The target is a DUF5666 domain-containing protein from Nitrospirota.

Target sequence: MPTIWGHLEKVDELLAPSPHVQVRTFLPGGIVIRVRAYIGAQTLIARGTDAVDVSDLREGEFVEVSYRQGKEGRLNAVTIYVRPEQTVGG

Starting nanobody, numbered sequentially rather than by an antibody scheme: EVQLVESGGGLVQPGGSLRLSCAASGFTVSKNAMSWVRQAPGKGLEWIGRIDSGGSTKYNPSLKSLVTISRDNSKNTLYLQMNSLRAEDTATYYCATDFEEGGDIMLDYWGQGTTVTVSS

The two are predicted to dock like this:
Amino acid sequence: MPTIWGHLEKVDELLAPSPHVQVRTFLPGGIVIRVRAYIGAQTLIARGTDAVDVSDLREGEFVEVSYRQGKEGRLNAVTIYVRPEQTVGG
Amino acid sequence: EVQLVESGGGLVQPGGSLRLSCAASGFTVSKNAMSWVRQAPGKGLEWIGRIDSGGSTKYNPSLKSLVTISRDNSKNTLYLQMNSLRAEDTATYYCATDFEEGGDIMLDYWGQGTTVTVSS
Repeated sequence: MPTIWGHLEKVDELLAPSPHVQVRTFLPGGIVIRVRAYIGAQTLIARGTDAVDVSDLREGEFVEVSYRQGKEGRLNAVTIYVRPEQTVGG
Repeated sequence: EVQLVESGGGLVQPGGSLRLSCAASGFTVSKNAMSWVRQAPGKGLEWIGRIDSGGSTKYNPSLKSLVTISRDNSKNTLYLQMNSLRAEDTATYYCATDFEEGGDIMLDYWGQGTTVTVSS
């Protein structure tokens, strides 16, 4: 199952069409990759050891997201962990 | 609905070459930008490159000499040719829809991935 980490660019808990996050990763040469991952009822969101709600996430927080392809071809977040940037990726 | 299916991964020796395929349905490859990305175990996501609707390609500068992205519009299929493979190219490779305009890359729909292992 793929995982990514980076800074939350957008946290969309709005009423339409589906809650999601956008995770921003910078590459050399000024290239920015944004990955959209959709939040469902089964998505685990945590800060440290504490489960939190999507409304507790803030833009700019460093996160590690695991996801899988959903049946509509979109990536569904399985877990979203808010972490210190220095501890992700080893 | 969008479905992307990567294939062509497997075990290859260092210095070898491999071509990956991404068959699309519910999404027209020739009308949209698409990207290839990869993720090695324990590493961050690495963008490989993209092909836009006009057929123009852009590549990660660190990989540009090793990869070529192409497509076959009649088969609605995207390709990634990789040459001179090294152990550090061992990863799961994904194709993804790329809704970008104006220089930023936005990855939304992904395939399941195909695994490439470069090992002697």

All structures and binding outcomes here are computed predictions, not assay results.

## Mutant 1

Q: In the binder's CDR3 loop, phenylalanine 99 goes to glutamate and aspartate 104 to arginine. Phe99 has no steady target contact, while Asp104 forms a salt bridge with target Arg34. Does this affect binding?

A: It seems to: predicted binding improves, and both mutations carry forward. Glu99 forms a salt bridge with target Arg36, which may outweigh placing Arg104 against the similarly charged Arg34.

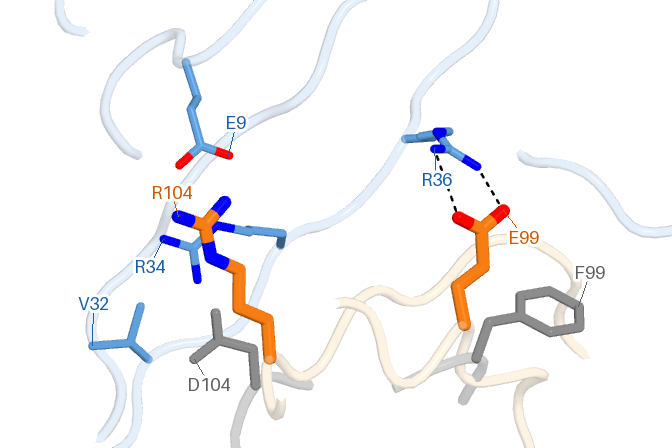
Phenylalanine 99 to glutamate and aspartate 104 to arginine, with old side chains gray, new ones orange, and target residues, including Arg34 and Arg36, blue. In every panel, a dashed line is a polar contact in that particular model; some don't hold up in repeat predictions, and the text doesn't count them.

## Mutant 2

Q: The binder changes glutamate 99 to glutamine and methionine 106 to tryptophan. Glu99 pairs with target Arg36, and Met106 rests against target Gln22, Arg34 and Arg36. Better binder, worse binder, or equivalent?

A: A far worse binder than the best design so far, by prediction. Trp106 keeps the same neighbors, but binder positions 99, 107 and 108 lose their bonds to Arg36. Lost charge and added bulk may both contribute.

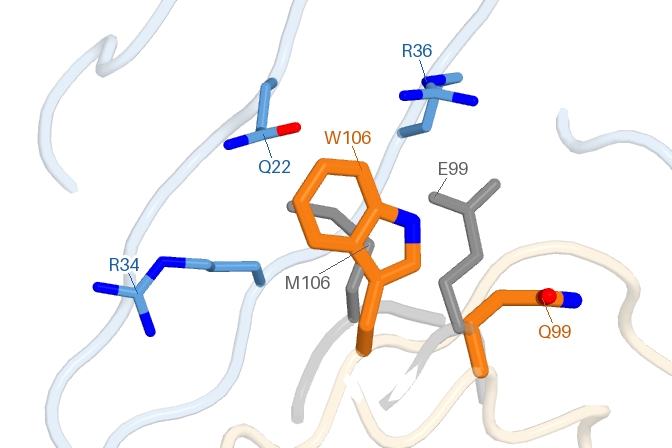
Glutamate 99 to glutamine and methionine 106 to tryptophan, beside target Gln22, Arg34 and Arg36.

## Mutant 3

Q: The binder changes leucine 107 to tyrosine, aspartate 108 to serine and tyrosine 109 to valine. Leu107 hydrogen-bonds backbone to backbone with target Arg34 and Arg36. Asp108 bonds to target Arg36, Tyr38 and Arg74, and Tyr109 contacts target Glu72 and Arg74. Does the binder become less sticky?

A: Yes, it is predicted to be much less sticky. No reliable binding arrangement emerges, so there are no new contacts to interpret.

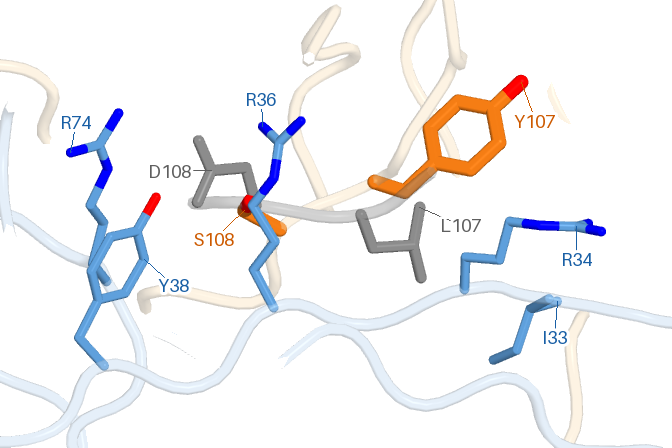
Leucine 107 to tyrosine and aspartate 108 to serine, overlaid on the earlier pose near target Arg34, Arg36, Tyr38 and Arg74.

## Mutant 4

Q: Binder Arg104 lies against target Arg34, Ile105 against target Ile33, and Asp108 bonds to target Arg36, Tyr38 and Arg74. What happens to binding on changing arginine 104 to phenylalanine, isoleucine 105 to tyrosine and aspartate 108 to tryptophan?

A: Predicted binding goes down. The binder shifts, with Phe104 meeting target Val32 and Arg34, Tyr105 meeting target Ile31, and Trp108 meeting Arg36. These contacts probably fail to replace the salt bridges lost at binder positions 99 and 108.

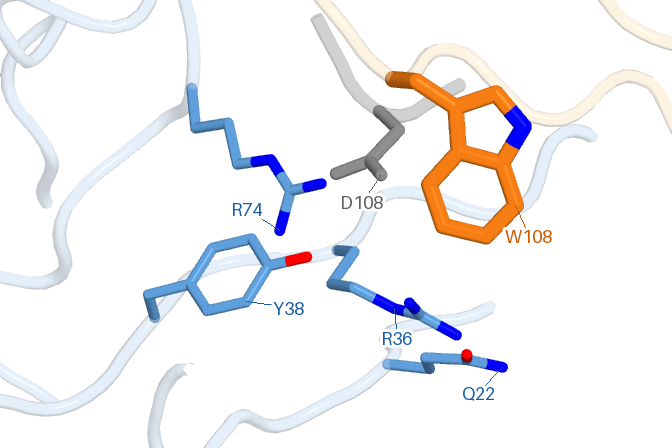
Aspartate 108 to tryptophan, with target Gln22, Arg36, Tyr38 and Arg74.

## Mutant 5

Q: The binder changes glutamate 99 to serine, methionine 106 to tyrosine and tyrosine 109 to glutamate. Glu99 and Met106 both touch target Arg36, and Tyr109 hydrogen-bonds to target Arg74. What is the expected outcome?

A: Diminished binding is expected. The pose moves, Tyr106 settles against target Val32 and Arg34, and Glu109 pairs with Arg36 while Ser99 has no steady partner. Giving up the Tyr109 contacts may be part of the cost.

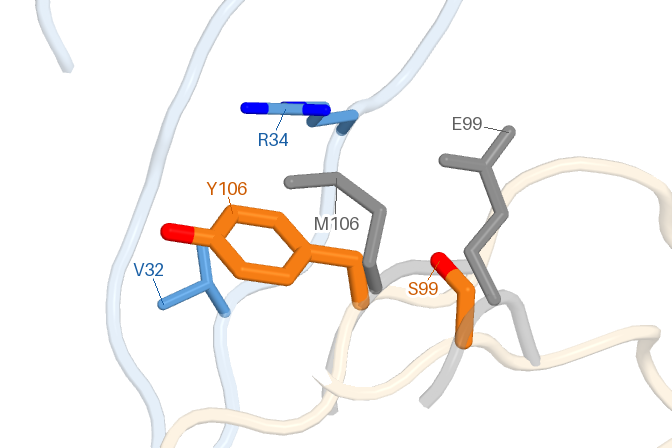
Methionine 106 to tyrosine and glutamate 99 to serine, with target Val32 and Arg34 and the old binder overlaid on the new pose.

## Mutant 6

Q: Binder Arg104 touches target Arg34, while Ile105 sits against target Ile33 and bonds to the Arg34 backbone. Does changing arginine 104 to tryptophan and isoleucine 105 to glutamine affect binding?

A: It seems to: predicted binding weakens greatly. Trp104 stays against Arg34, but Gln105 only grazes the target. A polar side chain probably suits the hydrophobic Ile33 poorly, though neither mutation is tested alone.

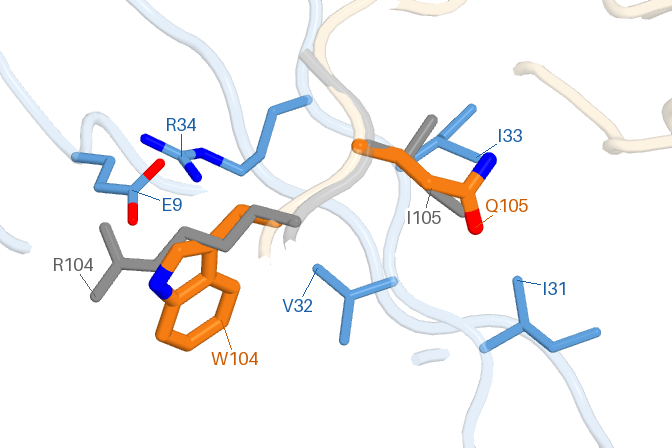
Arginine 104 to tryptophan and isoleucine 105 to glutamine, near target Val32, Ile33 and Arg34.

## Mutant 7

Q: The binder changes glutamate 99 to leucine, arginine 104 to tryptophan and methionine 106 to aspartate. Between them, the old residues touch target Gln22, Arg34 and Arg36. Better, worse, or equivalent?

A: A worse binder, as modelled. Asp106 forms salt bridges with both target arginines, Trp104 rests on Arg34, and Leu99 hardly reaches Arg36. Binder Glu101 gains a bridge to Arg36 as binder Asp108 loses one. These contacts do not readily explain the decline.

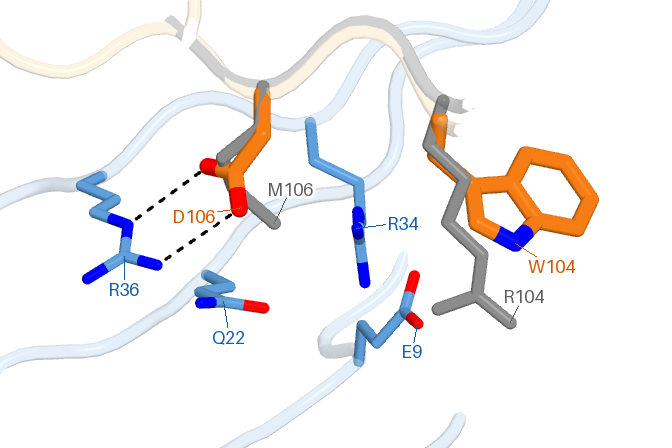
Methionine 106 to aspartate and arginine 104 to tryptophan, beside target Gln22, Arg34 and Arg36.

## Mutant 8

Q: Binder Arg104 and Ile105 lie against target Arg34 and Ile33, respectively. On changing arginine 104 to glutamine and isoleucine 105 to phenylalanine, does the binder become less sticky?

A: Yes, far less sticky in the prediction. Gln104 hydrogen-bonds to Arg34 and Phe105 keeps the contacts isoleucine makes, so the contacts offer no clear cause. The ring may simply fit less well.

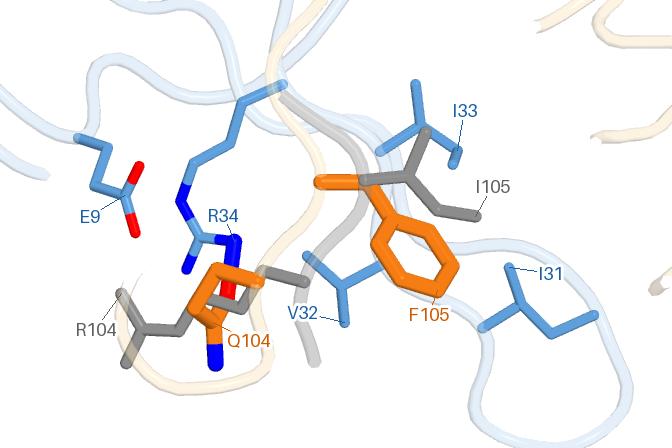
Arginine 104 to glutamine and isoleucine 105 to phenylalanine, near target Ile33 and Arg34.

## Mutant 9

Q: Binder Ile105 touches target Ile33, while Tyr109 touches target Glu72 and hydrogen-bonds to target Arg74. What happens on changing isoleucine 105 to valine and tyrosine 109 to phenylalanine?

A: Binding is predicted to go down. Val105 keeps the same partners. Phe109 still touches Arg74 but loses the hydrogen bond and the Glu72 contact. The missing hydroxyl, the smaller side chain at 105, or both may be responsible.

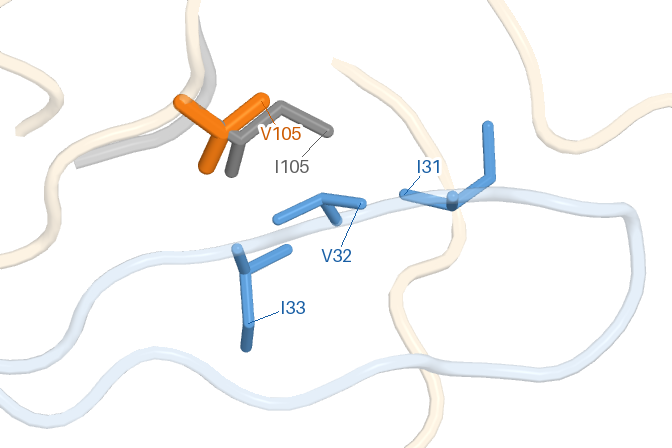
Isoleucine 105 to valine, with target Ile31, Val32 and Ile33.

## Mutant 10

Q: The binder changes arginine 104 to asparagine, leucine 107 to tryptophan and aspartate 108 to arginine. Arg104 touches target Arg34, Leu107 bonds to the target backbone, and Asp108 pairs with target Arg36 and Arg74. What outcome is expected?

A: Greatly diminished binding is expected, and the binder cannot be placed with confidence. Putting a positive charge beside two target arginines is a plausible cause, as is the bulk at 107.

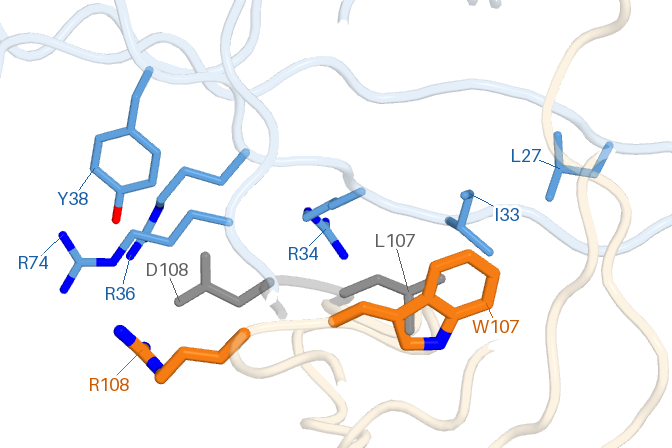
Leucine 107 to tryptophan and aspartate 108 to arginine, with target Ile33, Arg36, Tyr38 and Arg74.

## Mutant 11

Q: Binder Leu107 bonds to the backbone of target Arg34 and Arg36, and Asp108 to target Arg36, Tyr38 and Arg74. Does changing leucine 107 to lysine and aspartate 108 to asparagine affect binding?

A: It seems to: predicted binding weakens sharply, with no dependable pose. Adding a positive charge while removing a negative one probably clashes with this arginine-rich surface.

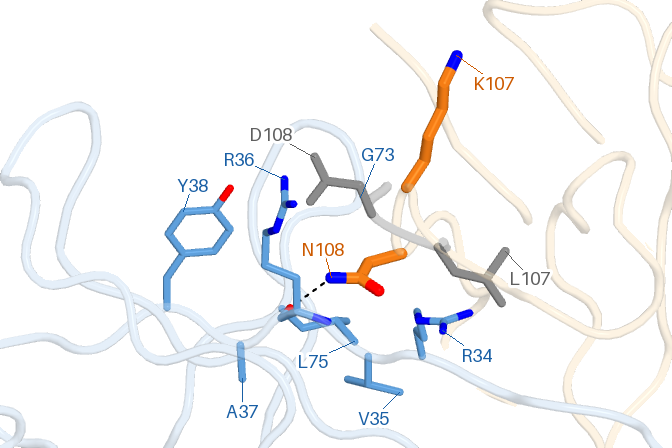
Leucine 107 to lysine and aspartate 108 to asparagine, with target Arg34, Arg36 and Tyr38.

## Mutant 12

Q: The binder changes glutamate 99 to leucine, arginine 104 to aspartate and methionine 106 to valine. Glu99 pairs with target Arg36, Arg104 sits beside target Arg34, and Met106 touches both plus target Gln22. Better, worse, or equivalent?

A: A far better binder by prediction, so this becomes the best design so far and all three mutations carry forward. Asp104 restores the starting salt bridge with Arg34, Val106 rests on that same arginine, and Leu99 lies against Arg36. Binder Glu101 now pairs with target Lys10 and Arg36, while binder Asp108 gives up its Arg36 bridge. Better charge matching probably helps, though no mutation can be credited alone.

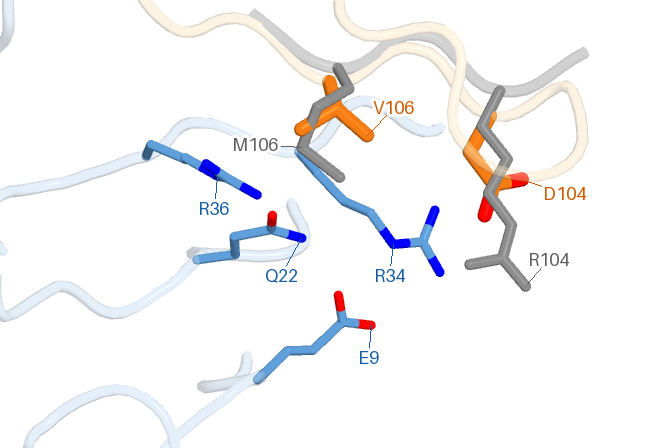
Methionine 106 to valine and arginine 104 to aspartate, near target Gln22, Arg34 and Arg36.

## Mutant 13

Q: Binder Leu99 touches target Arg36, and Val106 touches target Arg34. On changing leucine 99 to valine and valine 106 to isoleucine, does the binder become less sticky?

A: Yes, much less sticky as computed. Val99 scarcely reaches Arg36, while Ile106 touches both arginines. Binder Asp108 regains its Arg36 bridge, but binder Glu101 loses its bridges to target Lys10 and Arg36. Small changes in shape seem able to rearrange nearby charge pairs.

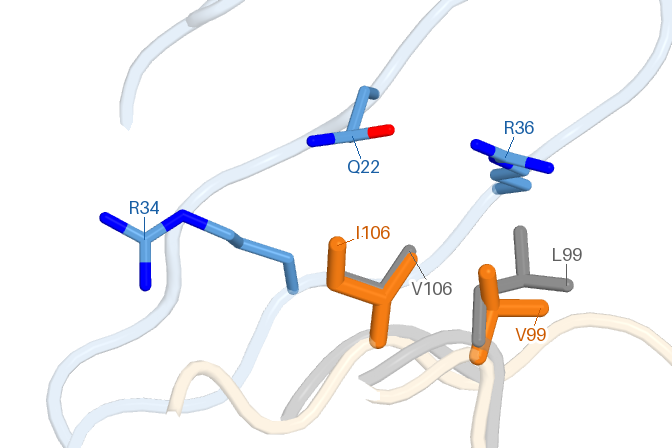
Leucine 99 to valine and valine 106 to isoleucine, beside target Gln22, Arg34 and Arg36.

## Mutant 14

Q: The binder changes isoleucine 105 to tryptophan, valine 106 to alanine and tyrosine 109 to glutamine. Ile105 meets target Ile33, Val106 meets target Arg34, and Tyr109 meets target Glu72 and Arg74. What happens to binding?

A: It goes down in the prediction. Gln109 bonds to the Glu72 backbone and still touches Arg74, but Trp105 and Ala106 only brush the target. Looser packing along the target strand is a likely reason.

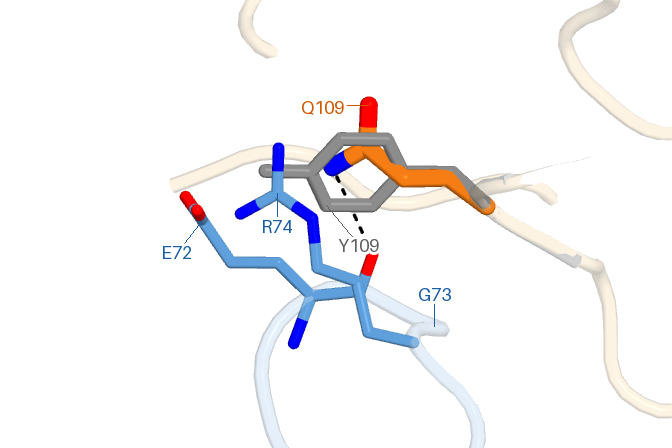
Tyrosine 109 to glutamine, with target Glu72, Gly73 and Arg74.

## Mutant 15

Q: The binder changes lysine 58 to asparagine, leucine 99 to glutamate and aspartate 104 to tyrosine. Lys58, in CDR2, has no steady target partner, Leu99 touches target Arg36, and Asp104 pairs with target Arg34. What is the expected outcome?

A: Much weaker binding is expected. Asn58 also lacks a partner, and Glu99 this time makes little contact with Arg36. Tyr104 lies against Arg34 but cannot form a salt bridge. The losses at 99 and 104 probably matter most.

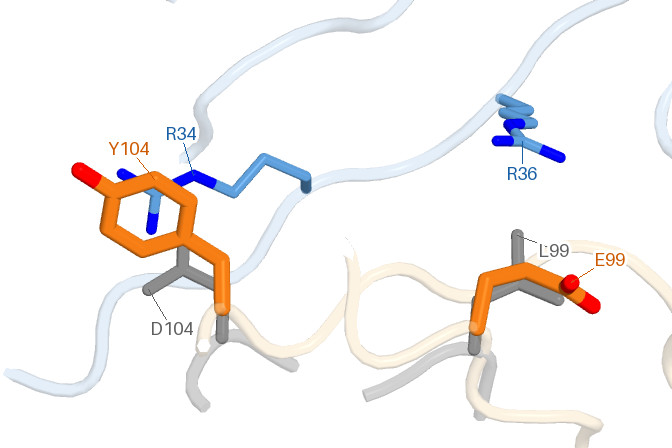
Aspartate 104 to tyrosine and leucine 99 to glutamate, beside target Arg34 and Arg36.

## Mutant 16

Q: The binder changes glutamate 101 to glutamine, aspartate 108 to tryptophan and tyrosine 109 to asparagine. Glu101 pairs with target Lys10 and Arg36, Asp108 bonds to target Tyr38 and Arg74, and Tyr109 contacts target Glu72 and Arg74. Is binding affected?

A: It seems so: predicted binding falls steeply. Trp108 rests on Arg36, but Gln101 has no lasting contact and Asn109 only skims the surface. Removing both acids and their salt bridges probably accounts for much of the drop.

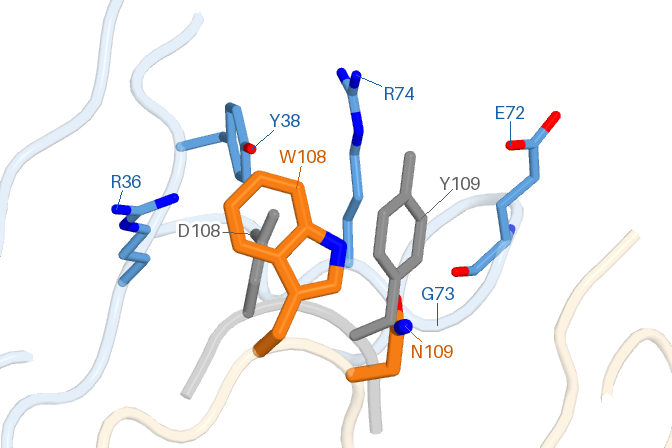
Aspartate 108 to tryptophan and tyrosine 109 to asparagine, near target Arg36, Tyr38, Glu72 and Arg74.

## What the predictions favor

Mutant 12 is the best design overall, with a confidently modelled interface and far better predicted binding than the start. Its net changes are phenylalanine 99 to leucine and methionine 106 to valine.

Final sequence: EVQLVESGGGLVQPGGSLRLSCAASGFTVSKNAMSWVRQAPGKGLEWIGRIDSGGSTKYNPSLKSLVTISRDNSKNTLYLQMNSLRAEDTATYYCATDLEEGGDIVLDYWGQGTTVTVSS

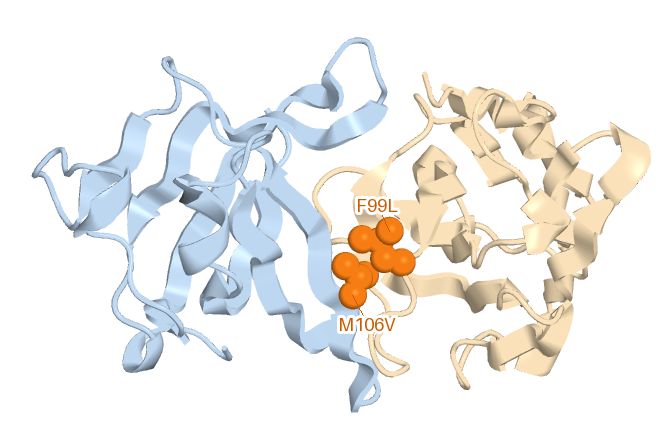
The final complex, with the target pale blue, the binder pale orange, and the changed side chains, Leu99 and Val106, as orange spheres.

CDR3 carries most of the interface, with binder Ile105 and Leu107 bonding backbone to backbone with the target strand at Arg34 and Arg36. The binder's framework adds Trp47 against target Ile31 and Ile33, and Trp110 against target Val35 and Leu75, though neither tryptophan is varied here.

The predictions favor acids placed to meet the target's positive charges: Glu101 for target Lys10 and Arg36, Asp104 for target Arg34, and Asp108 for target Arg74, with a hydrogen bond to target Tyr38. Among these acids they favor moderately sized hydrophobic residues, namely Leu99 on target Arg36, Ile105 on target Ile33 and Val106 on target Arg34. Binder Tyr109 supplies both packing and a hydrogen bond at Arg74.

The predictions argue against aromatic rings at binder positions 104 to 106, positive charges at 107 or 108, and replacing Asp108 or Tyr109. Extra acid is not automatically helpful, since the mutants carrying Asp106 or Glu109 fare worse, and even conservative swaps can be costly. Because every mutant combines mutations, these preferences are firmer as a set than at any single position.